Engineer: The target is a DUF86 domain-containing protein from Sedimentisphaera salicampi.

Target sequence: MKPIQPDDVSRSKAAVLQRCLKRIKEEYKADPSFESFTHLDAMTLNLERACQAAIDLANHTVSKSKLGVPNSSAEAFKLLADSGIIDKPMAQELAAMSGFRNIAVHQYQRIQNEVLKAIVENKLEIFENLCRKLGIDIYSPE

Starting minibinder: SNETALDVKIRVKQLFSRMKKIFSTPELERIIDEMEELVYEIAKSDDEDEVDRLKRRLMRVVRRFNRELKRLQ

Structure prediction before any mutation:
Amino acid sequence: MKPIQPDDVSRSKAAVLQRCLKRIKEEYKADPSFESFTHLDAMTLNLERACQAAIDLANHTVSKSKLGVPNSSAEAFKLLADSGIIDKPMAQELAAMSGFRNIAVHQYQRIQNEVLKAIVENKLEIFENLCRKLGIDIYSPE
Amino acid sequence: SNETALDVKIRVKQLFSRMKKIFSTPELERIIDEMEELVYEIAKSDDEDEVDRLKRRLMRVVRRFNRELKRLQ
């Protein structure tokens, strides 16, 4: 496996990720019961922004390393996994988190909010792990 | 909302499919499958008492999901 060498574009996208994660954690601490519409919306928005930054980072890495031409965000993560930069479960998780808000079903909003809570409480490390696999350490305080 | 019943069913299926890809242990997948089945049973029922029972059962399954997540941390 070739070492990944980050550049200024990669570091810029990782910085966006770091800011999103910090904001999500701040909003979660302010409302850990998910009772406030304002805090819930802020967490949702910043999770979407984190997913977009992860997609941008994957696309940039795929393009720079000439790993293929992805037609979707899921394909960008798959190309990283096919190349051994990330593993397949990680690619599947990142792809599944991407666009989660686009599957809004207002009759089942309570279930979607529970999924958001579960992601914020249990899955945010995946973004830090992605950056690390691409040669960038980011920090988001607990 | 102008959504058809088919459109809602497709989005519900997509929601639970994504959940299983994010939370992919065998036990979490079984719990997520239980949630999905209850959602479909609620959607099919015309009996208000049955819907109330199914909703209470769904809430218990959601609590099991959260408990299992905490056990795995």

All structures and binding outcomes here are predictions, with no measurements behind them.

Would Phe65→Gln in the binder disrupt binding?

Analyst: Yes, severely: the variant has no reliable predicted pose. Phe65, on helix 3, rests against target Ala118, and polar glutamine probably cannot replace that hydrophobic cover.

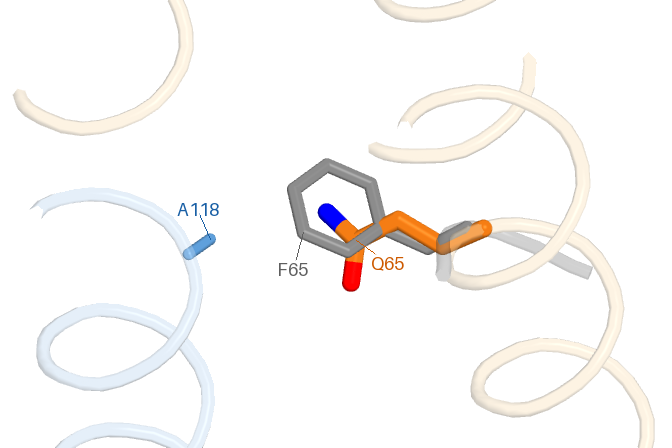
Phe65→Gln near target Ala118, overlaid on the parent pose, with the old side chain gray, the new one orange and target residues blue. These views use one predicted model apiece and draw its polar contacts as dashes; some don't hold up in repeat predictions, and the text doesn't count them.

Engineer: Is Phe23→Met with Met59→Lys beneficial, detrimental or neutral?

Analyst: Highly detrimental in the prediction, which leaves the pose uncertain. The binder's loop residue Phe23 contacts target Ala118, Ile119 and Lys123, while Met59 on helix 3 meets target Arg110. Losing the ring or putting a positive charge beside arginine could be responsible.

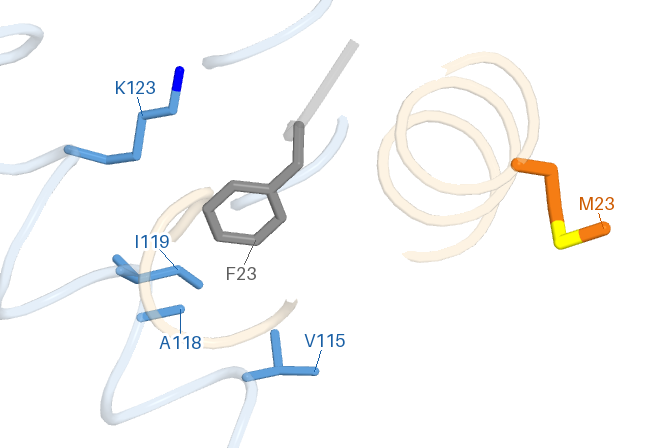
Phe23→Met overlaid on the parent pose, near target Ala118, Ile119 and Lys123.

Engineer: Is the Leu15→Val variant stronger or weaker than the parent sequence?

Analyst: Much weaker, as modelled, with no dependable pose. Leu15 extends from helix 1 to target Phe100 and Gln112, and valine may be too short to fill that space.

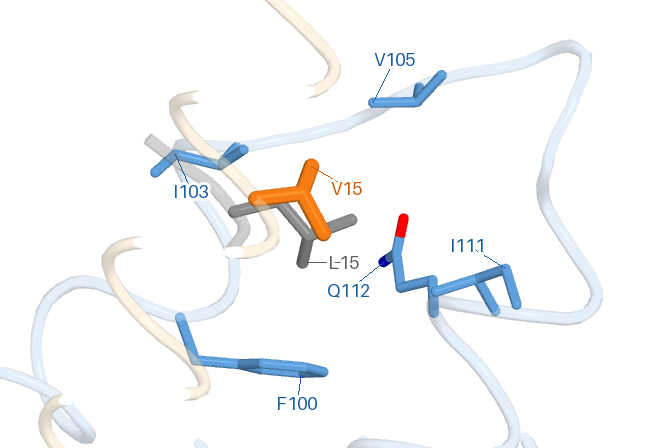
Leu15→Val near target Phe100, Ile103 and Gln112.

Engineer: Would Phe16→Leu disrupt binding?

Analyst: Yes, predicted binding weakens. Phe16 on helix 1 touches target Ile111, which the smaller leucine fails to hold. Binder Phe65 also loses target Ala118, and binder Arg63 approaches the like-charged target Arg110, suggesting a wider shift.

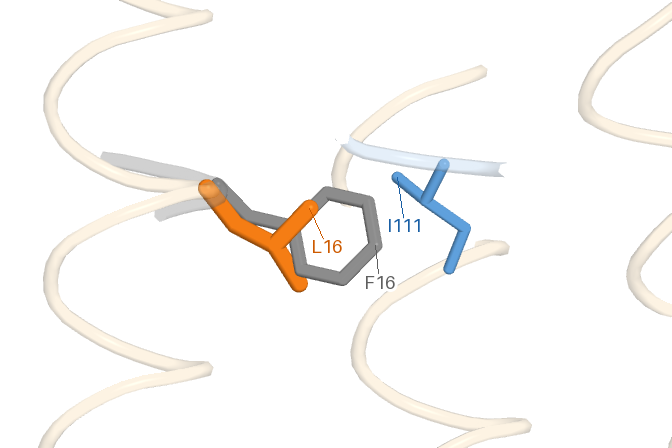
Phe16→Leu beside target Ile111.

Engineer: Which label fits Asn66→His: beneficial, detrimental or neutral?

Analyst: Beneficial, by prediction, so it enters the parent sequence. Histidine keeps this helix 3 position's hydrogen bond to target Glu114 and adds packing against Lys117 and Ala118. Its ring seems to supply both a polar partner and a broader surface.

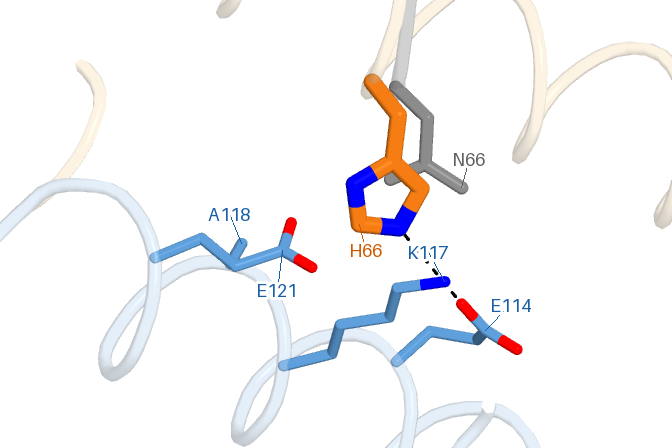
Asn66→His near target Glu114, Lys117 and Ala118.

Engineer: Does Leu15→Lys make a stronger or weaker binder?

Analyst: A far weaker one, computationally. Lysine trades target Phe100 and Gln112 for other contacts, including hydrogen bonds to the backbone of Gly99 and Arg101. Binder Gln14 and Arg18 both lose target Ile103. The new bonds apparently cannot compensate for putting a charge in a hydrophobic site.

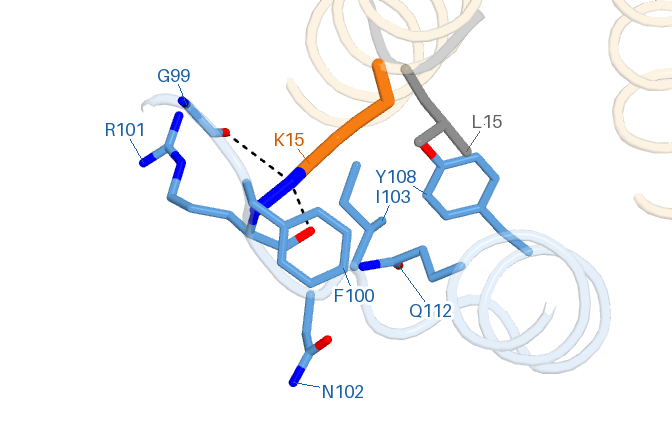
Leu15→Lys near target Gly99, Phe100 and Arg101.

Engineer: Would Arg18→Glu with His66→Glu disrupt binding?

Analyst: Yes, the predicted loss is large. On helix 1, Arg18 hydrogen-bonds to the backbone of target Ala95 and Ala96, whereas glutamate only rests on Ala96. Binder Glu66 gives up histidine's contacts and sits near target Glu114. Repulsion there is plausible, but the two effects cannot be separated.

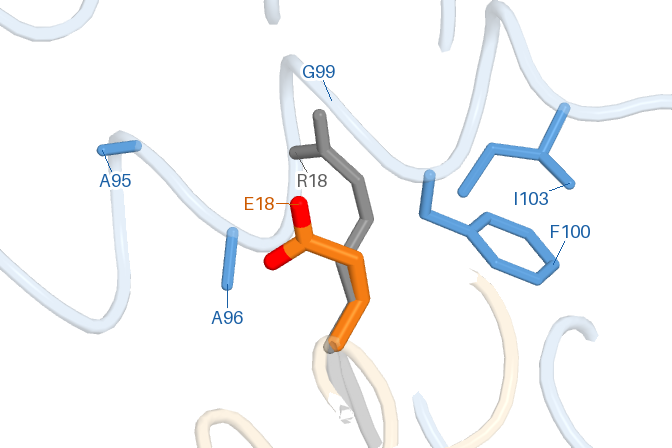
Arg18→Glu near target Ala95, Ala96 and Ile103.

Engineer: How would you label Gln73→Val?

Analyst: Strongly detrimental, as computed. Gln73, the binder's last residue, hydrogen-bonds to target Asn122. Valine's side chain cannot do that and only grazes it, and binder Leu69 loses Asn122 too.

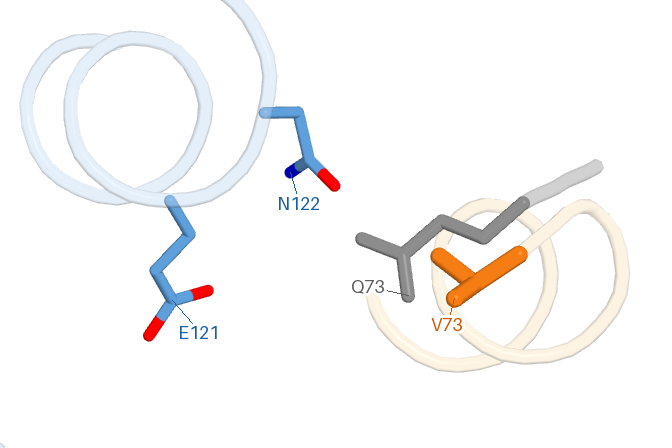
Gln73→Val near target Glu121 and Asn122.

Engineer: Is the Gln73→Tyr variant stronger or weaker?

Analyst: Weaker in the model, though less so than valine. Tyrosine lies against target Asn122 and hydrogen-bonds to Lys123 instead, perhaps a partial replacement. Binder Leu69 again loses Asn122, so Gln73 stays.

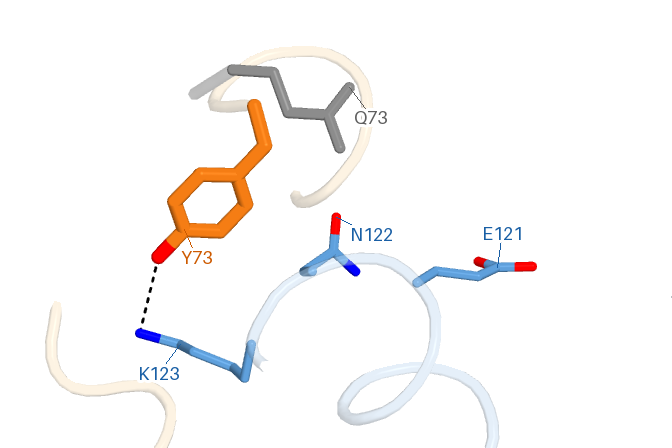
Gln73→Tyr near target Asn122 and Lys123.

Engineer: Would Arg18→Asn disrupt binding?

Analyst: No, it enhances predicted binding and joins the parent sequence. Asparagine drops arginine's hydrogen bonds to the target backbone and simply contacts Ala96. Meanwhile binder Val8 gains target Val105 and Tyr108, and binder Leu15 gains target Ile103. A compact, neutral residue may let helix 1 settle better, and those hydrogen bonds appear dispensable.

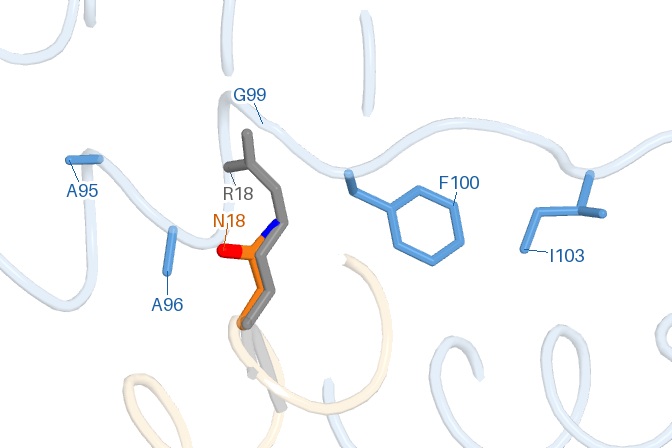
Arg18→Asn near target Ala95, Ala96 and Ile103.

Engineer: Is Leu15→Ile with Met35→Leu beneficial, detrimental or neutral?

Analyst: Very detrimental, in the prediction. Of the target's Phe100, Ile103 and Val115, all now touched by Leu15, isoleucine keeps only Ile103. On helix 2, leucine loses Met35's contact with target Ile111. Both remain hydrophobic, so shape probably matters, though neither can be blamed individually.

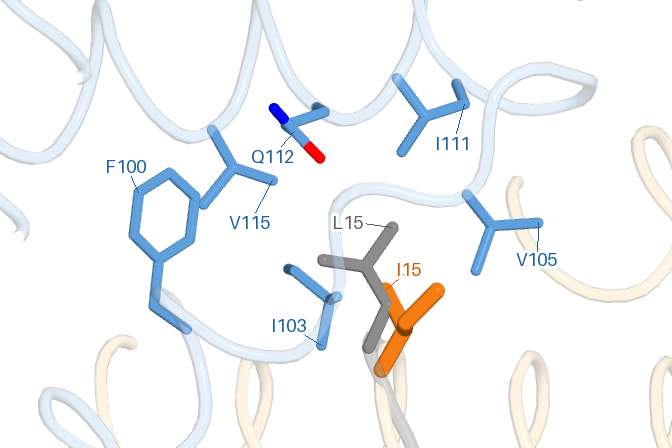
Leu15→Ile near target Phe100, Ile103 and Val115.

Engineer: Is the Ile22→Asn variant stronger or weaker?

Analyst: Predicted to be much weaker, with no trustworthy pose. Ile22, ending helix 1, nestles against target Ala96, Met97 and Lys123, and its backbone hydrogen-bonds to Lys123. Polar asparagine likely suits that greasy patch poorly.

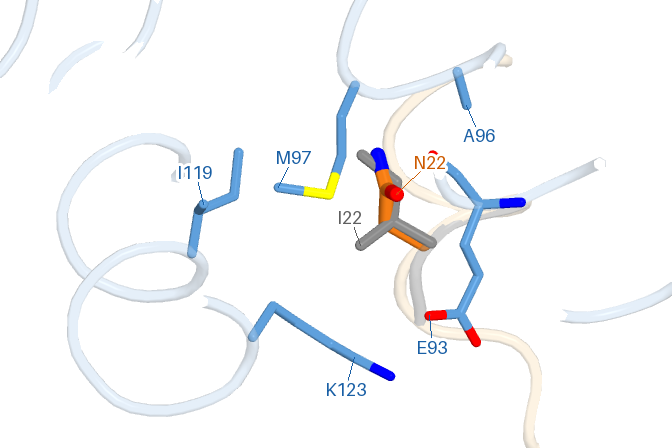
Ile22→Asn overlaid on the parent pose, near target Ala96, Met97 and Lys123.

Engineer: Would Phe65→Tyr disrupt binding?

Analyst: Yes, the modelled drop is steep and the pose uncertain. Tyrosine keeps the ring that covered target Ala118 but adds a hydroxyl. Together with the glutamine variant, this suggests little tolerance for polar groups here.

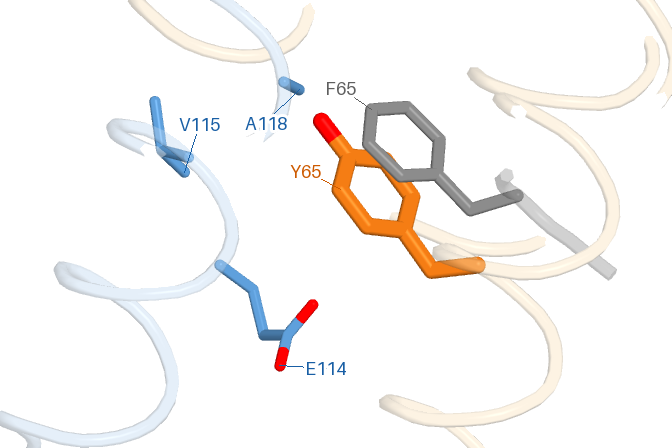
Phe65→Tyr near target Glu114, Val115 and Ala118.

Engineer: What label does Val8→Met with Ile22→Tyr get?

Analyst: Severely detrimental, as predicted, without a convincing pose. Val8 on helix 1 was seated against target Val105 and Tyr108, and Ile22 against target Ala96, Met97 and Lys123. Both replacements are larger, and either could crowd its site.

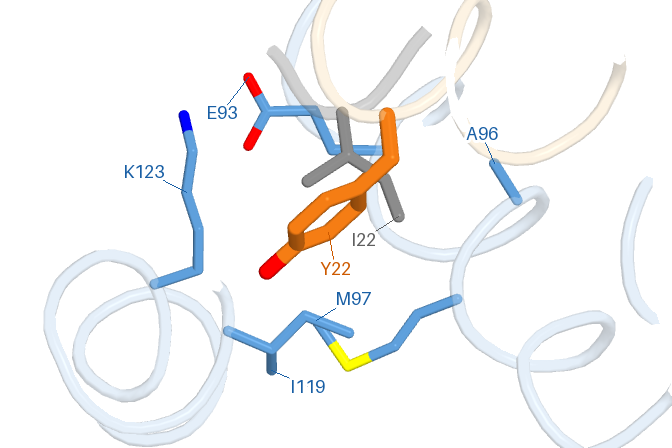
Ile22→Tyr near target Ala96, Met97 and Lys123.

Engineer: Does Ile42→Lys with Val62→Ala give a stronger or weaker binder?

Analyst: Stronger, by prediction, and both are carried forward. On helix 2, Ile42 had no consistent target contact, and lysine only brushes target Gln107. On helix 3, alanine retains Val62's contact with target Glu114. Binder Lys21 gains target Gln92, while binder Met59 slips from target Arg110. These small shifts neither explain the gain nor show which substitution provides it.

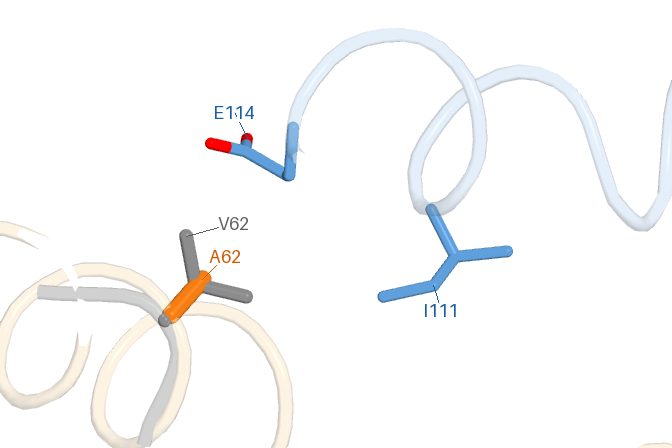
Val62→Ala near target Ile111 and Glu114.

Engineer: Would Phe23→Gly with Met59→Gln disrupt binding?

Analyst: Yes, drastically in the prediction, and no clear pose emerges. Glycine removes the ring that met target Ala118, Ile119 and Lys123. Met59 now hardly reaches target Arg110, so losing Phe23 is the likelier cause, although it is never changed alone.

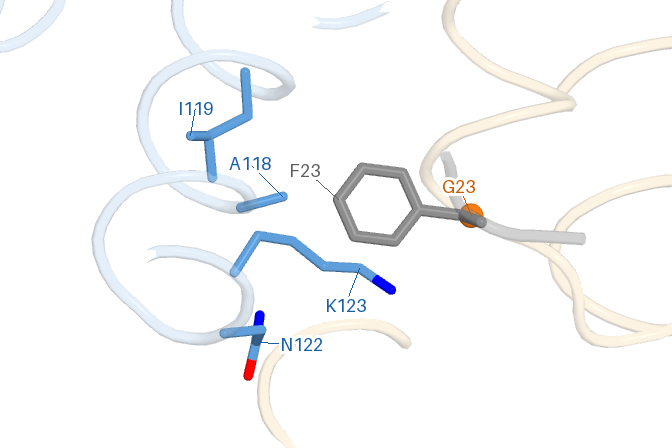
Phe23→Gly near target Ala118, Ile119 and Lys123.

Engineer: Which design is best overall?

Analyst: The one combining Arg18→Asn, Ile42→Lys, Val62→Ala and Asn66→His. It is predicted to bind far better than the starting design, with a confidently modelled interface.

Final sequence: SNETALDVKIRVKQLFSNMKKIFSTPELERIIDEMEELVYEKAKSDDEDEVDRLKRRLMRVARRFHRELKRLQ

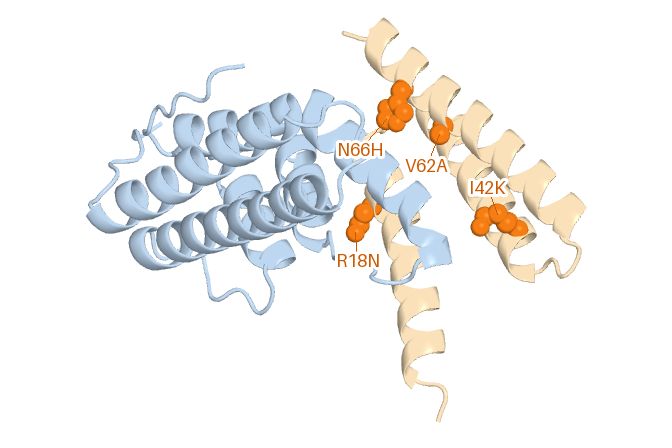
The final complex, with the target pale blue, the binder pale orange and side chains that differ from the start as orange spheres.

Engineer: What does this target want from a binder?

Analyst: The predictions favor closely fitted hydrophobic side chains: binder Leu15 against target Ile103 and Val115, Phe16 against Ile111, Ile22 against Ala96 and Met97, and Phe65 against Ala118. Paired substitutions suggest, less firmly, keeping the binder's Phe23, Val8 and Met35.

Around that core, they favor binder His66 bonding to target Glu114, binder Gln73 bonding to target Asn122, and a compact, neutral asparagine at binder position 18. Binder Lys42 and Ala62 are supported only as a pair.

They disfavor shrinking the binder's side chains at 15 and 16, adding polar groups at 15, 22 or 65, and probably placing a negative charge beside target Glu114. Even a close chemical relative, or a residue that makes new hydrogen bonds, can lower predicted binding when the packing suffers.